Fitting a helical minibinder to the copper chaperone PCu(A)C

How can a small helical protein grip a surface that mixes greasy, flexible methionines with charged side chains and exposed loop backbone? The nonpolar groups need covering, while any polar group taken out of water needs a new partner. That is the problem posed by this site on PCu(A)C, a copper chaperone from Leeia.

Target sequence, possibly a single domain: MKLKHLALGISALSVMTFAGAHEFKAGNLVIQHPWARESMPNMNMGAFYFKIENTGNSADTLLAVDNADVADKMQLHTNLTENGIMKMRPVTDVVIAPKSTLEFKPQSYHVMVFGIKKPMKKGDSLPITLHFKNAGDVKVEVHVEAADAMH

Starting binder: MTEEEEERLYRRALAAMERVLDENPDLRPEDRRAMRRLVEELKRAEDFLERGWIVVQFMDEYAAAIARLRQ

The two are predicted to dock like this:
């Protein structure tokens, strides 16, 4: 290994993630276990899930998620019950309160993914960017799990 | 997205959902009925967000259905 790579390795320590933990840190935010289900054959839609812990004393807001190399469009959605019927609703501002954790999971908050560029296969790792109002742009890796994964 | 891109997106999603039903003959009858219901709902839906929600529900039903077969 050349000395230039060692110096770059030192600067990378501030953003290193561990495969077993699947955590991504940005200031007071910890993004935990970003995951997705393996694509069904020929399916061009999916959903991404993760947890966001805010260890700080001020709220932050998730504004958007994207990566044009992964999909044409990603939207933040939540589920609401209207007249006994659960419906998906887009959200533009997902607030993470101080000293709290917000979970994106099936039947709850999720990232809706439209026009997936390449079928997602179990074991894949997909980069996406979370855009926070205060923490800024945070790059994470989505781990693709089995089609029947339950969390 | 344009209306044409949206229609192509959902036409492909619908085909993928039908393919899953065809390629998994051992699904429990209750699960197959639930997943078939979602396919029929997608055929009738006109709203982009409603259609997206139907596809997500299908993926969740499929996950549960396959998990039950592996138990």
């Amino acid at each position: 290994m050349k000395l230039k790579h060692l110096a770059l390795g030192i600067s990378a320590l501030s953003v290193m993630t561990f495969a077993g933990a699947h955590e991504f840190k940005a200031g007071n935010l910890v993004i935990q276990h970003p995951w997705a289900r393996e694509s069904m054959p020929n399916m061009n839609m999916g959903a991404f899930y993760f947890k966001i812990e805010n260890t700080g004393n001020s709220a932050d807001t998730l504004l958007a998620v994207d990566n044009a190399d992964v999909a044409d469009k990603m939207q933040l959605h939540t589920n609401l019950t209207e007249n006994g019927i659960m419906k998906m609703r887009p959200v533009t501002d997902v607030v993470i309160a101080p000293k709290s954790t917000l979970e994106f999971k099936p039947q709850s908050y999720h990232v809706m993914v439209f026009g997936i560029k390449k079928p997602m296969k179990k074991g894949d790792s997909l980069p996406i960017t979370l855009h926070f109002k205060n923490a800024g742009d945070v790059k994470v890796e989505v781990h693709v799990e089995a089609a029947d994964a339950m969390h | 997205m344009t209306e044409e891109e949206e229609e192509r997106l959902y036409r492909r999603a619908l085909a993928a959902m039908e393919r899953v039903l065809d390629e998994n003959p051992d699904l429990r009858p209750e699960d197959r009925r639930a997943m078939r219901r979602l396919v029929e709902e997608l055929k009738r839906a006109e709203d982009f967000l409603e259609r997206g929600w139907i596809v997500v529900q299908f993926m969740d039903e499929y996950a549960a259905a396959i998990a039950r077969l592996r138990q």

All structures and changes in binding here are computed, not measured in the lab.

The 71-residue binder presents two helices. Helix 1 runs along the target's Met40 to Asn44 loop, while helix 3 crosses strands bearing target Arg37, Met112 and Phe114 and reaches target Asp148. Each step changes binder residues in the working design, the best so far.

Problem 1. Would the p.Met17Glu + p.Phe48Leu + p.Trp53Ala variant be predicted to bind less well than the starting design?

Solution. No, it is predicted to bind better and becomes the working design. In helix 3, Trp53 touched target Asn79, Met86, Lys87 and Met88 and hydrogen-bonded to the Met86 backbone; alanine keeps only Met88. Leu48 preserves a nonpolar contact with target Phe114, and position 17 in helix 1 still only grazes target Met43. Smaller side chains may let the helices settle better, but no single change can take the credit.

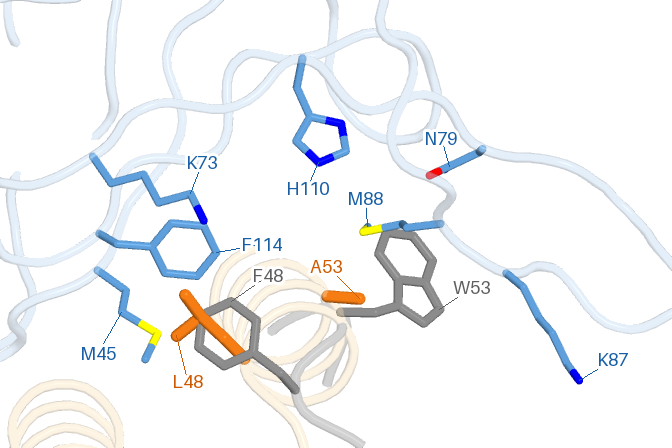
Changes p.Trp53Ala and p.Phe48Leu near target Met88 and Phe114, with old side chains gray, new ones orange and target residues blue. Throughout, dashed lines are the polar contacts of just the one model drawn; the discussion ignores those that don't recur across predictions.

Problem 2. Does p.Ala16Asp + p.Leu49Met + p.Tyr62Asp strengthen the binder's predicted hold?

Solution. No, predicted binding gets much weaker. Ala16 and Tyr62 lay against target Met43 and Met40, and neither aspartate keeps a lasting contact, probably because carboxylates suit methionine poorly. Met49 trades target Pro90 for Gln75 and His77, and the binder repositions.

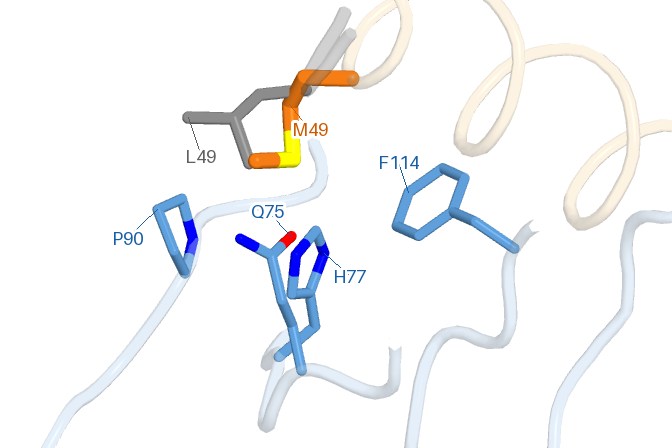
Change p.Leu49Met beside target Gln75, His77 and Pro90.

Problem 3. In your opinion, does p.Ala16Arg + p.Arg19Glu + p.Asp60Phe push predicted affinity up or down?

Solution. Down, sharply. Arg16 adds a hydrogen bond to the backbone of target Pro41, while Glu19 loses touch with that proline. In helix 3, Phe60 lies against target Arg37, Tyr49 and Pro106 but forfeits aspartate's salt bridge to Arg37 and hydrogen bond to target Gln107, plausibly a poor exchange.

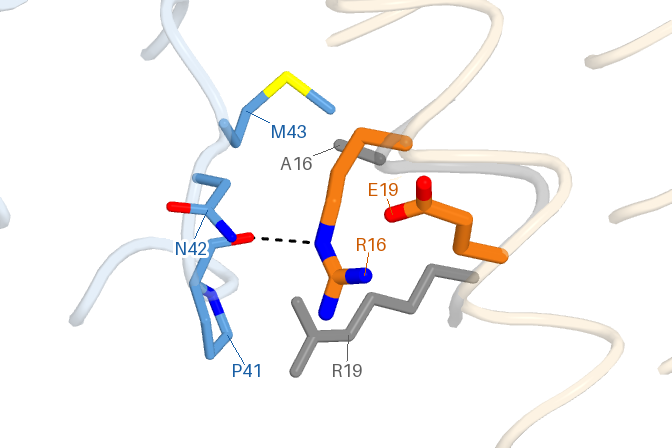
Changes p.Ala16Arg and p.Arg19Glu beside target Pro41, Asn42 and Met43.

Problem 4. Explain whether p.Ala16Met + p.Leu48Arg + p.Arg51Leu gains or loses predicted affinity against the working design.

Solution. It loses predicted affinity. Met16 extends its reach from target Met43 to Met40, and Leu51 finds target Met45 where arginine had no regular partner. Arg48 still meets target Phe114 but brings a positive charge near target Lys73, a repulsion that may outweigh those gains.

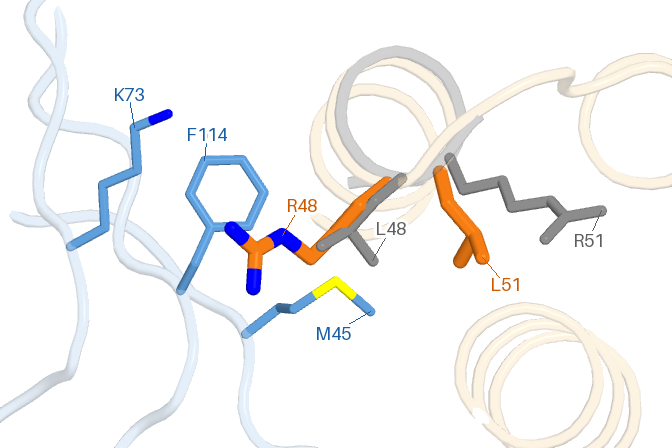
Changes p.Leu48Arg and p.Arg51Leu near target Met45, Lys73 and Phe114, with the old binder overlaid on the new pose.

Problem 5. Would p.Leu9Glu + p.Ala16Glu + p.Ala53Leu be expected to bind less well than the working design?

Solution. Yes, far less well in the prediction. Leu9 touched target Asn44 and made a backbone hydrogen bond to it, and Ala16 met target Met43. Both glutamates disengage and the binder moves. Leu53 adds target Met112 to its Met88 contact, apparently too little to compensate.

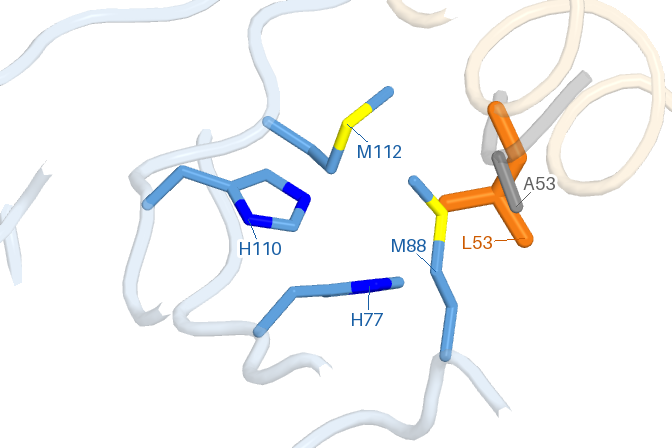
Change p.Ala53Leu beside target Met88 and Met112.

Problem 6. Does p.Leu9Phe + p.Glu17Ala + p.Leu49Tyr tighten the modelled grip on the target?

Solution. No, modelled binding weakens. Phe9 spreads from target Asn44 to Met45, Phe114 and Gly115 but drops the hydrogen bond. Tyr49 keeps target Pro90 and adds Lys87 and Met88, bonding backbone to backbone with the latter. Position 17 stays marginal. Binder Leu48 and Val55 lose target Phe114 and Met43 respectively, so the rings may unseat their neighbours.

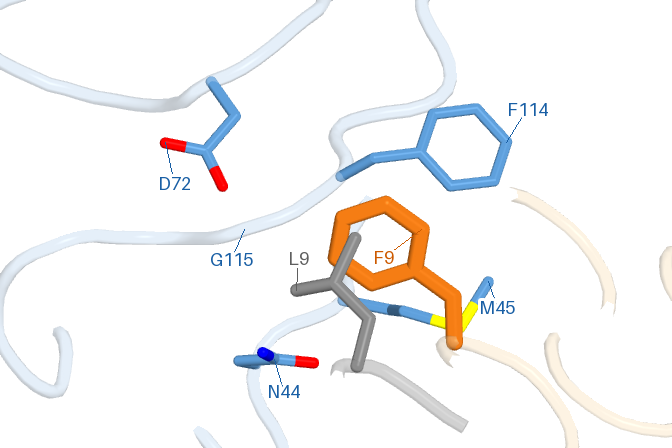
Change p.Leu9Phe among target Asn44, Met45, Phe114 and Gly115.

Problem 7. Which way would you say p.Arg12Tyr + p.Val55Ala + p.Ala63Val moves predicted affinity?

Solution. Steeply down. Tyr12 keeps target Asn44 but lacks arginine's hydrogen bond to the target Asn42 backbone. Ala55 retains target Met45 and loses Met43, while Val63 turns from target Asp148 to Arg37. Thinner cover over the methionines may contribute.

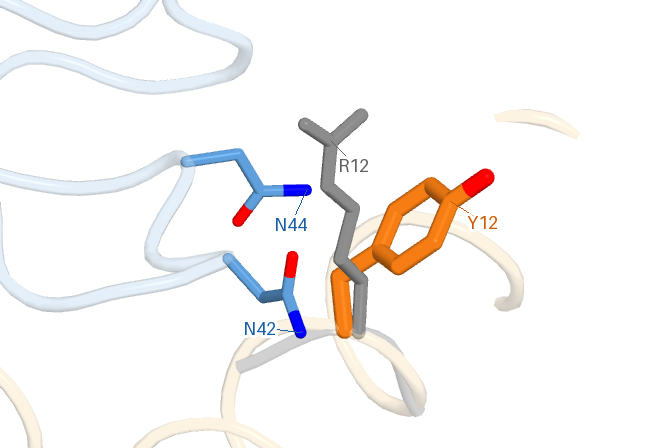
Change p.Arg12Tyr beside target Asn42 and Asn44.

Problem 8. Explain whether p.Arg12Ile + p.Glu23Pro + p.Asp60His should gain or lose computed affinity.

Solution. It loses heavily in the computation. The binder cannot be placed reliably, so its new contacts are unknown. Isoleucine cannot supply Arg12's side-chain hydrogen bond, and histidine lacks Asp60's negative charge. Proline may also disturb helix 1, where Glu23 only brushed target Pro41.

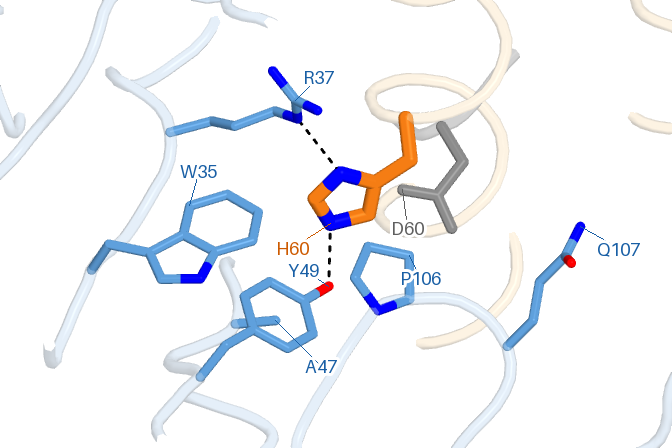
Change p.Asp60His near target Arg37 and Gln107, in an uncertain pose.

Problem 9. Would p.Arg12Leu + p.Asp60His + p.Arg70His be predicted to bind less well than the working design?

Solution. Yes, it is predicted to bind less well. Leu12 merely skims target Asn42 and Asn44. His60 touches target Gln107 without the hydrogen bond or the Arg37 salt bridge, and His70 gives up the salt bridge to target Asp148. Losing both charge pairs is a likely cost.

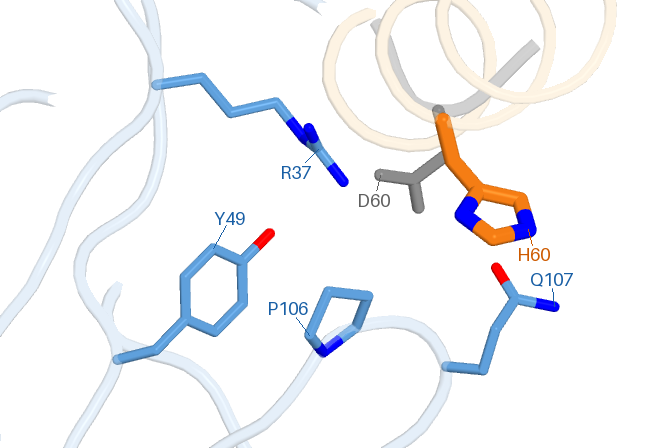
Change p.Asp60His beside target Arg37, Tyr49 and Gln107.

Problem 10. Does p.Arg12Lys + p.Ala13Pro + p.Leu49Phe strengthen predicted binding?

Solution. No, predicted binding is much weaker. Lys12 keeps arginine's charge but none of its contacts. Pro13 leaves target Met43 and Met45 and, lacking a backbone NH, may distort helix 1. Phe49 swaps target Pro90 for Phe114.

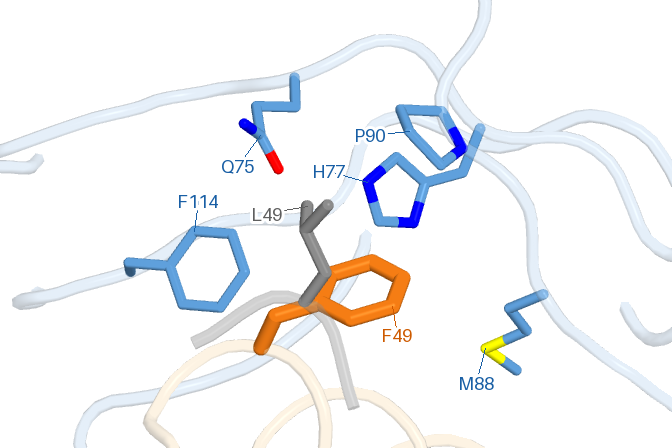
Change p.Leu49Phe near target Pro90 and Phe114.

Problem 11. What is your view: does p.Ala13Gln + p.Ala16Trp + p.Leu48Tyr raise or lower expected affinity?

Solution. It lowers it greatly. Gln13 keeps target Met43 but loses Met45, and Trp16 moves from Met43 to target Met40. Tyr48 retains target Phe114, adding Met45 and a hydrogen bond to Asn44. Binder Arg12 loses its hold on the loop, suggesting that the extra bulk displaces helix 1.

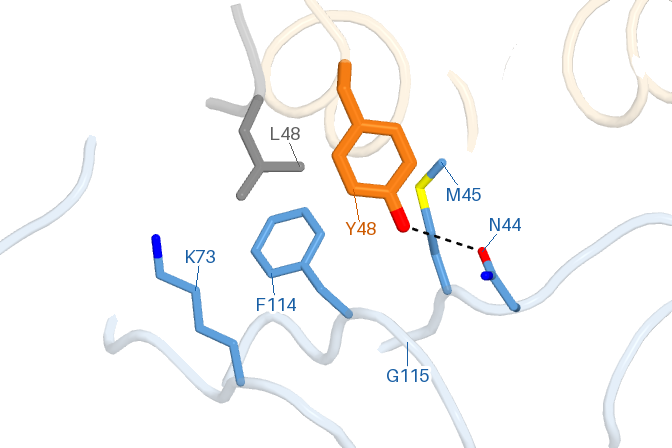
Change p.Leu48Tyr among target Asn44, Met45 and Phe114.

Problem 12. Explain whether p.Arg12Ser + p.Ala16Leu + p.Met59Gln gains or loses modelled affinity.

Solution. It loses a great deal of modelled affinity. Ser12 preserves the bond to the target Asn42 backbone but lets go of Asn44, and Leu16 adds target Met40 to Met43. In helix 3, Met59 lay against target Arg37 and Gly46; glutamine instead bonds to the target Met45 backbone. That polar bond may not repay the lost nonpolar cover.

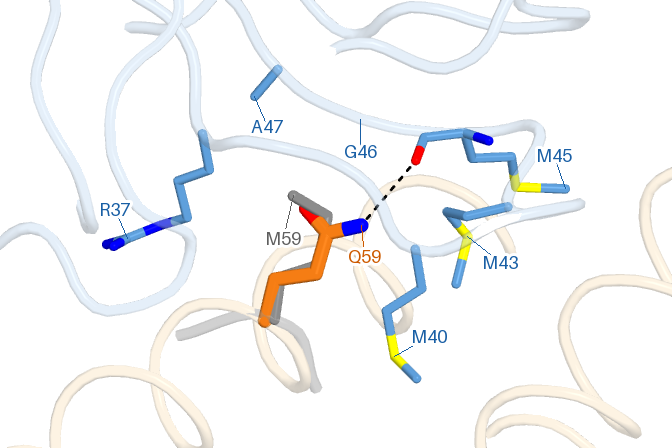
Change p.Met59Gln near target Arg37, Met45 and Gly46.

Problem 13. Would p.Arg19Lys + p.Leu48Met + p.Ala63Gly be expected to bind less well than the working design?

Solution. Yes, weaker binding is predicted. Lys19 leaves target Pro41, Met48 disengages from target Phe114, and Gly63 only skims target Ala147 and Asp148, the latter being alanine's old partner. Glycine may also loosen helix 3.

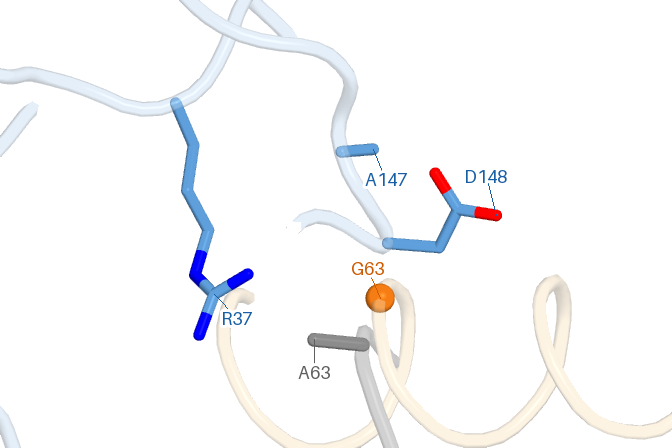
Change p.Ala63Gly near target Arg37, Ala147 and Asp148.

Problem 14. Does p.Arg8Leu + p.Leu9Trp + p.Val56Met strengthen the computed hold on the target?

Solution. No, computed binding weakens greatly. Position 8 loses a faint contact with target Asn44, while Trp9 hydrogen-bonds to that residue and adds target Met45 and Phe114. Met56 keeps target Ala47 and Met88, exchanging Met112 for Met45 and His110. Crowding is possible, but the contacts do not clearly explain the drop.

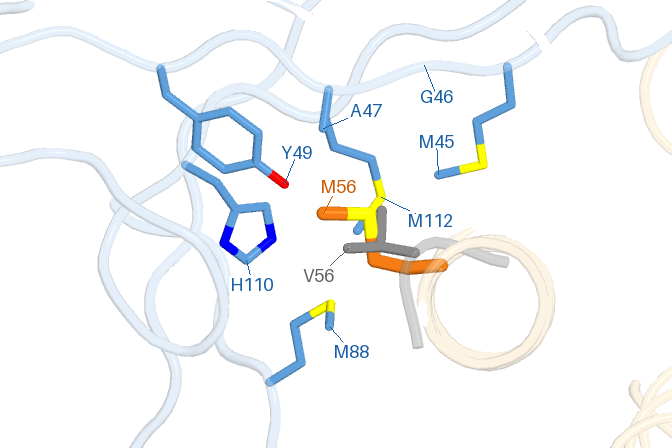
Change p.Val56Met among target Ala47, Met88, His110 and Met112.

Problem 15. Would you say p.Leu9Glu + p.Leu49Thr + p.Met59Ala pushes predicted affinity up or down?

Solution. Far down. Glu9 again abandons target Asn44. Thr49 scarcely reaches target Pro90, and Ala59 loses target Gly46 and only grazes Arg37. Removing three sizeable nonpolar side chains probably leaves the interface poorly filled.

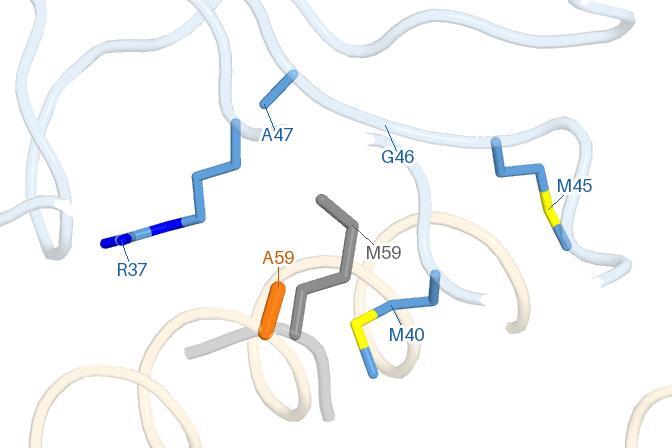
Change p.Met59Ala near target Arg37, Met40 and Gly46.

Problem 16. Explain whether p.Arg12Asn + p.Ala13Leu + p.Ala53Trp gains or loses expected affinity.

Solution. The predicted loss is large. Asn12 touches target Asn42 without arginine's hydrogen bond, and Leu13 meets the same target methionines as alanine did. Trp53 regains target Asn79 and Met86 but not its original hydrogen bond. The added bulk may prevent a close fit.

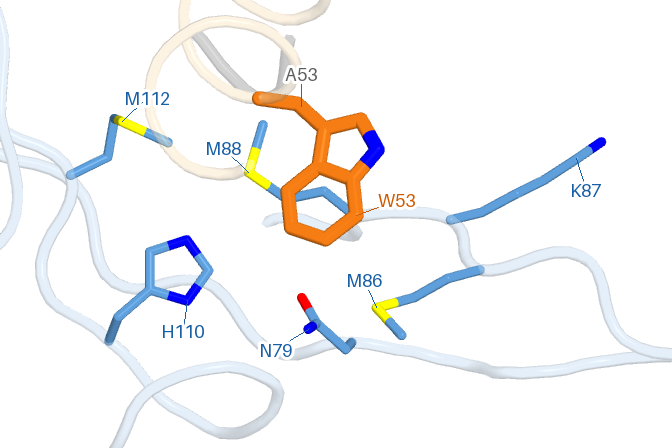
Change p.Ala53Trp beside target Asn79, Met86 and Met88.

Problem 17. Would p.Arg12Asn + p.Arg19Gln + p.Ala67Gln be predicted to bind less well than the working design?

Solution. No, it is predicted to bind better, and all three changes are kept. Asn12 replaces the bond to target Asn42 with one to Asn44, while Gln19 largely releases target Pro41. Late in helix 3, where alanine had no regular partner, Gln67 hydrogen-bonds to both the backbone and side chain of target Asp148 and touches Met150. That new anchor is a plausible cause, though it is never tested alone. Asn12 also appears in step 16, so its value cannot be separated from its companions.

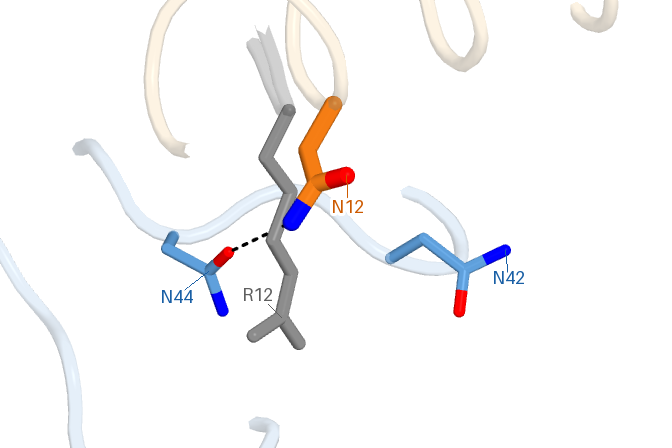
Change p.Arg12Asn beside target Asn42 and Asn44.

The best design combines steps 1 and 17. Its modelled interface is confident, and it is predicted to bind far better than the start.

Final binder: MTEEEEERLYRNALAAEEQVLDENPDLRPEDRRAMRRLVEELKRAEDLLERGAIVVQFMDEYAAAIQRLRQ

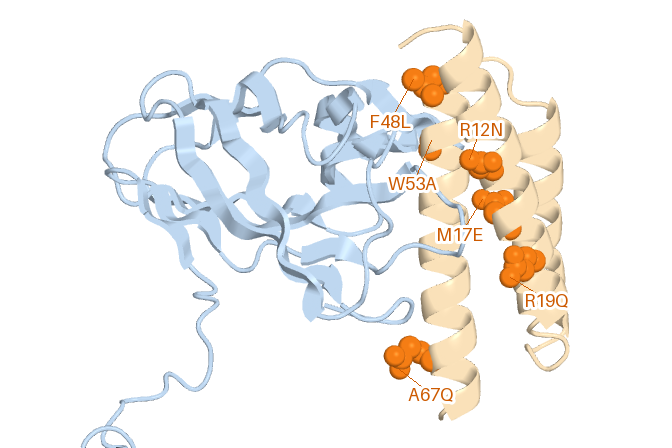
The final complex, with the target pale blue, the binder pale orange and side chains that differ from the start as orange spheres.

What does this target want? Since changes always come in threes, each preference is an inference. The predictions favor a close nonpolar fit: binder Ala13, Ala16, Val20, Val55, Phe58 and Met59 over target Met40, Met43 and Met45; Ala53 and Val56 against target Met88 and Met112 respectively; and leucines at binder positions 9, 48 and 49 around target Phe114. They also favor matched polar partners: binder Asp60 for target Arg37 and Gln107, binder Gln67 and Arg70 for target Asp148, and a hydrogen-bonding residue such as binder Asn12 for the target's asparagine loop.

The predictions disfavor enlarging binder positions 13, 16 and 53, acids at 9, 16 and 62, positive charge near target Lys73, proline or glycine within the helices, and breaking either salt bridge. Extra contacts alone do not ensure better predicted binding.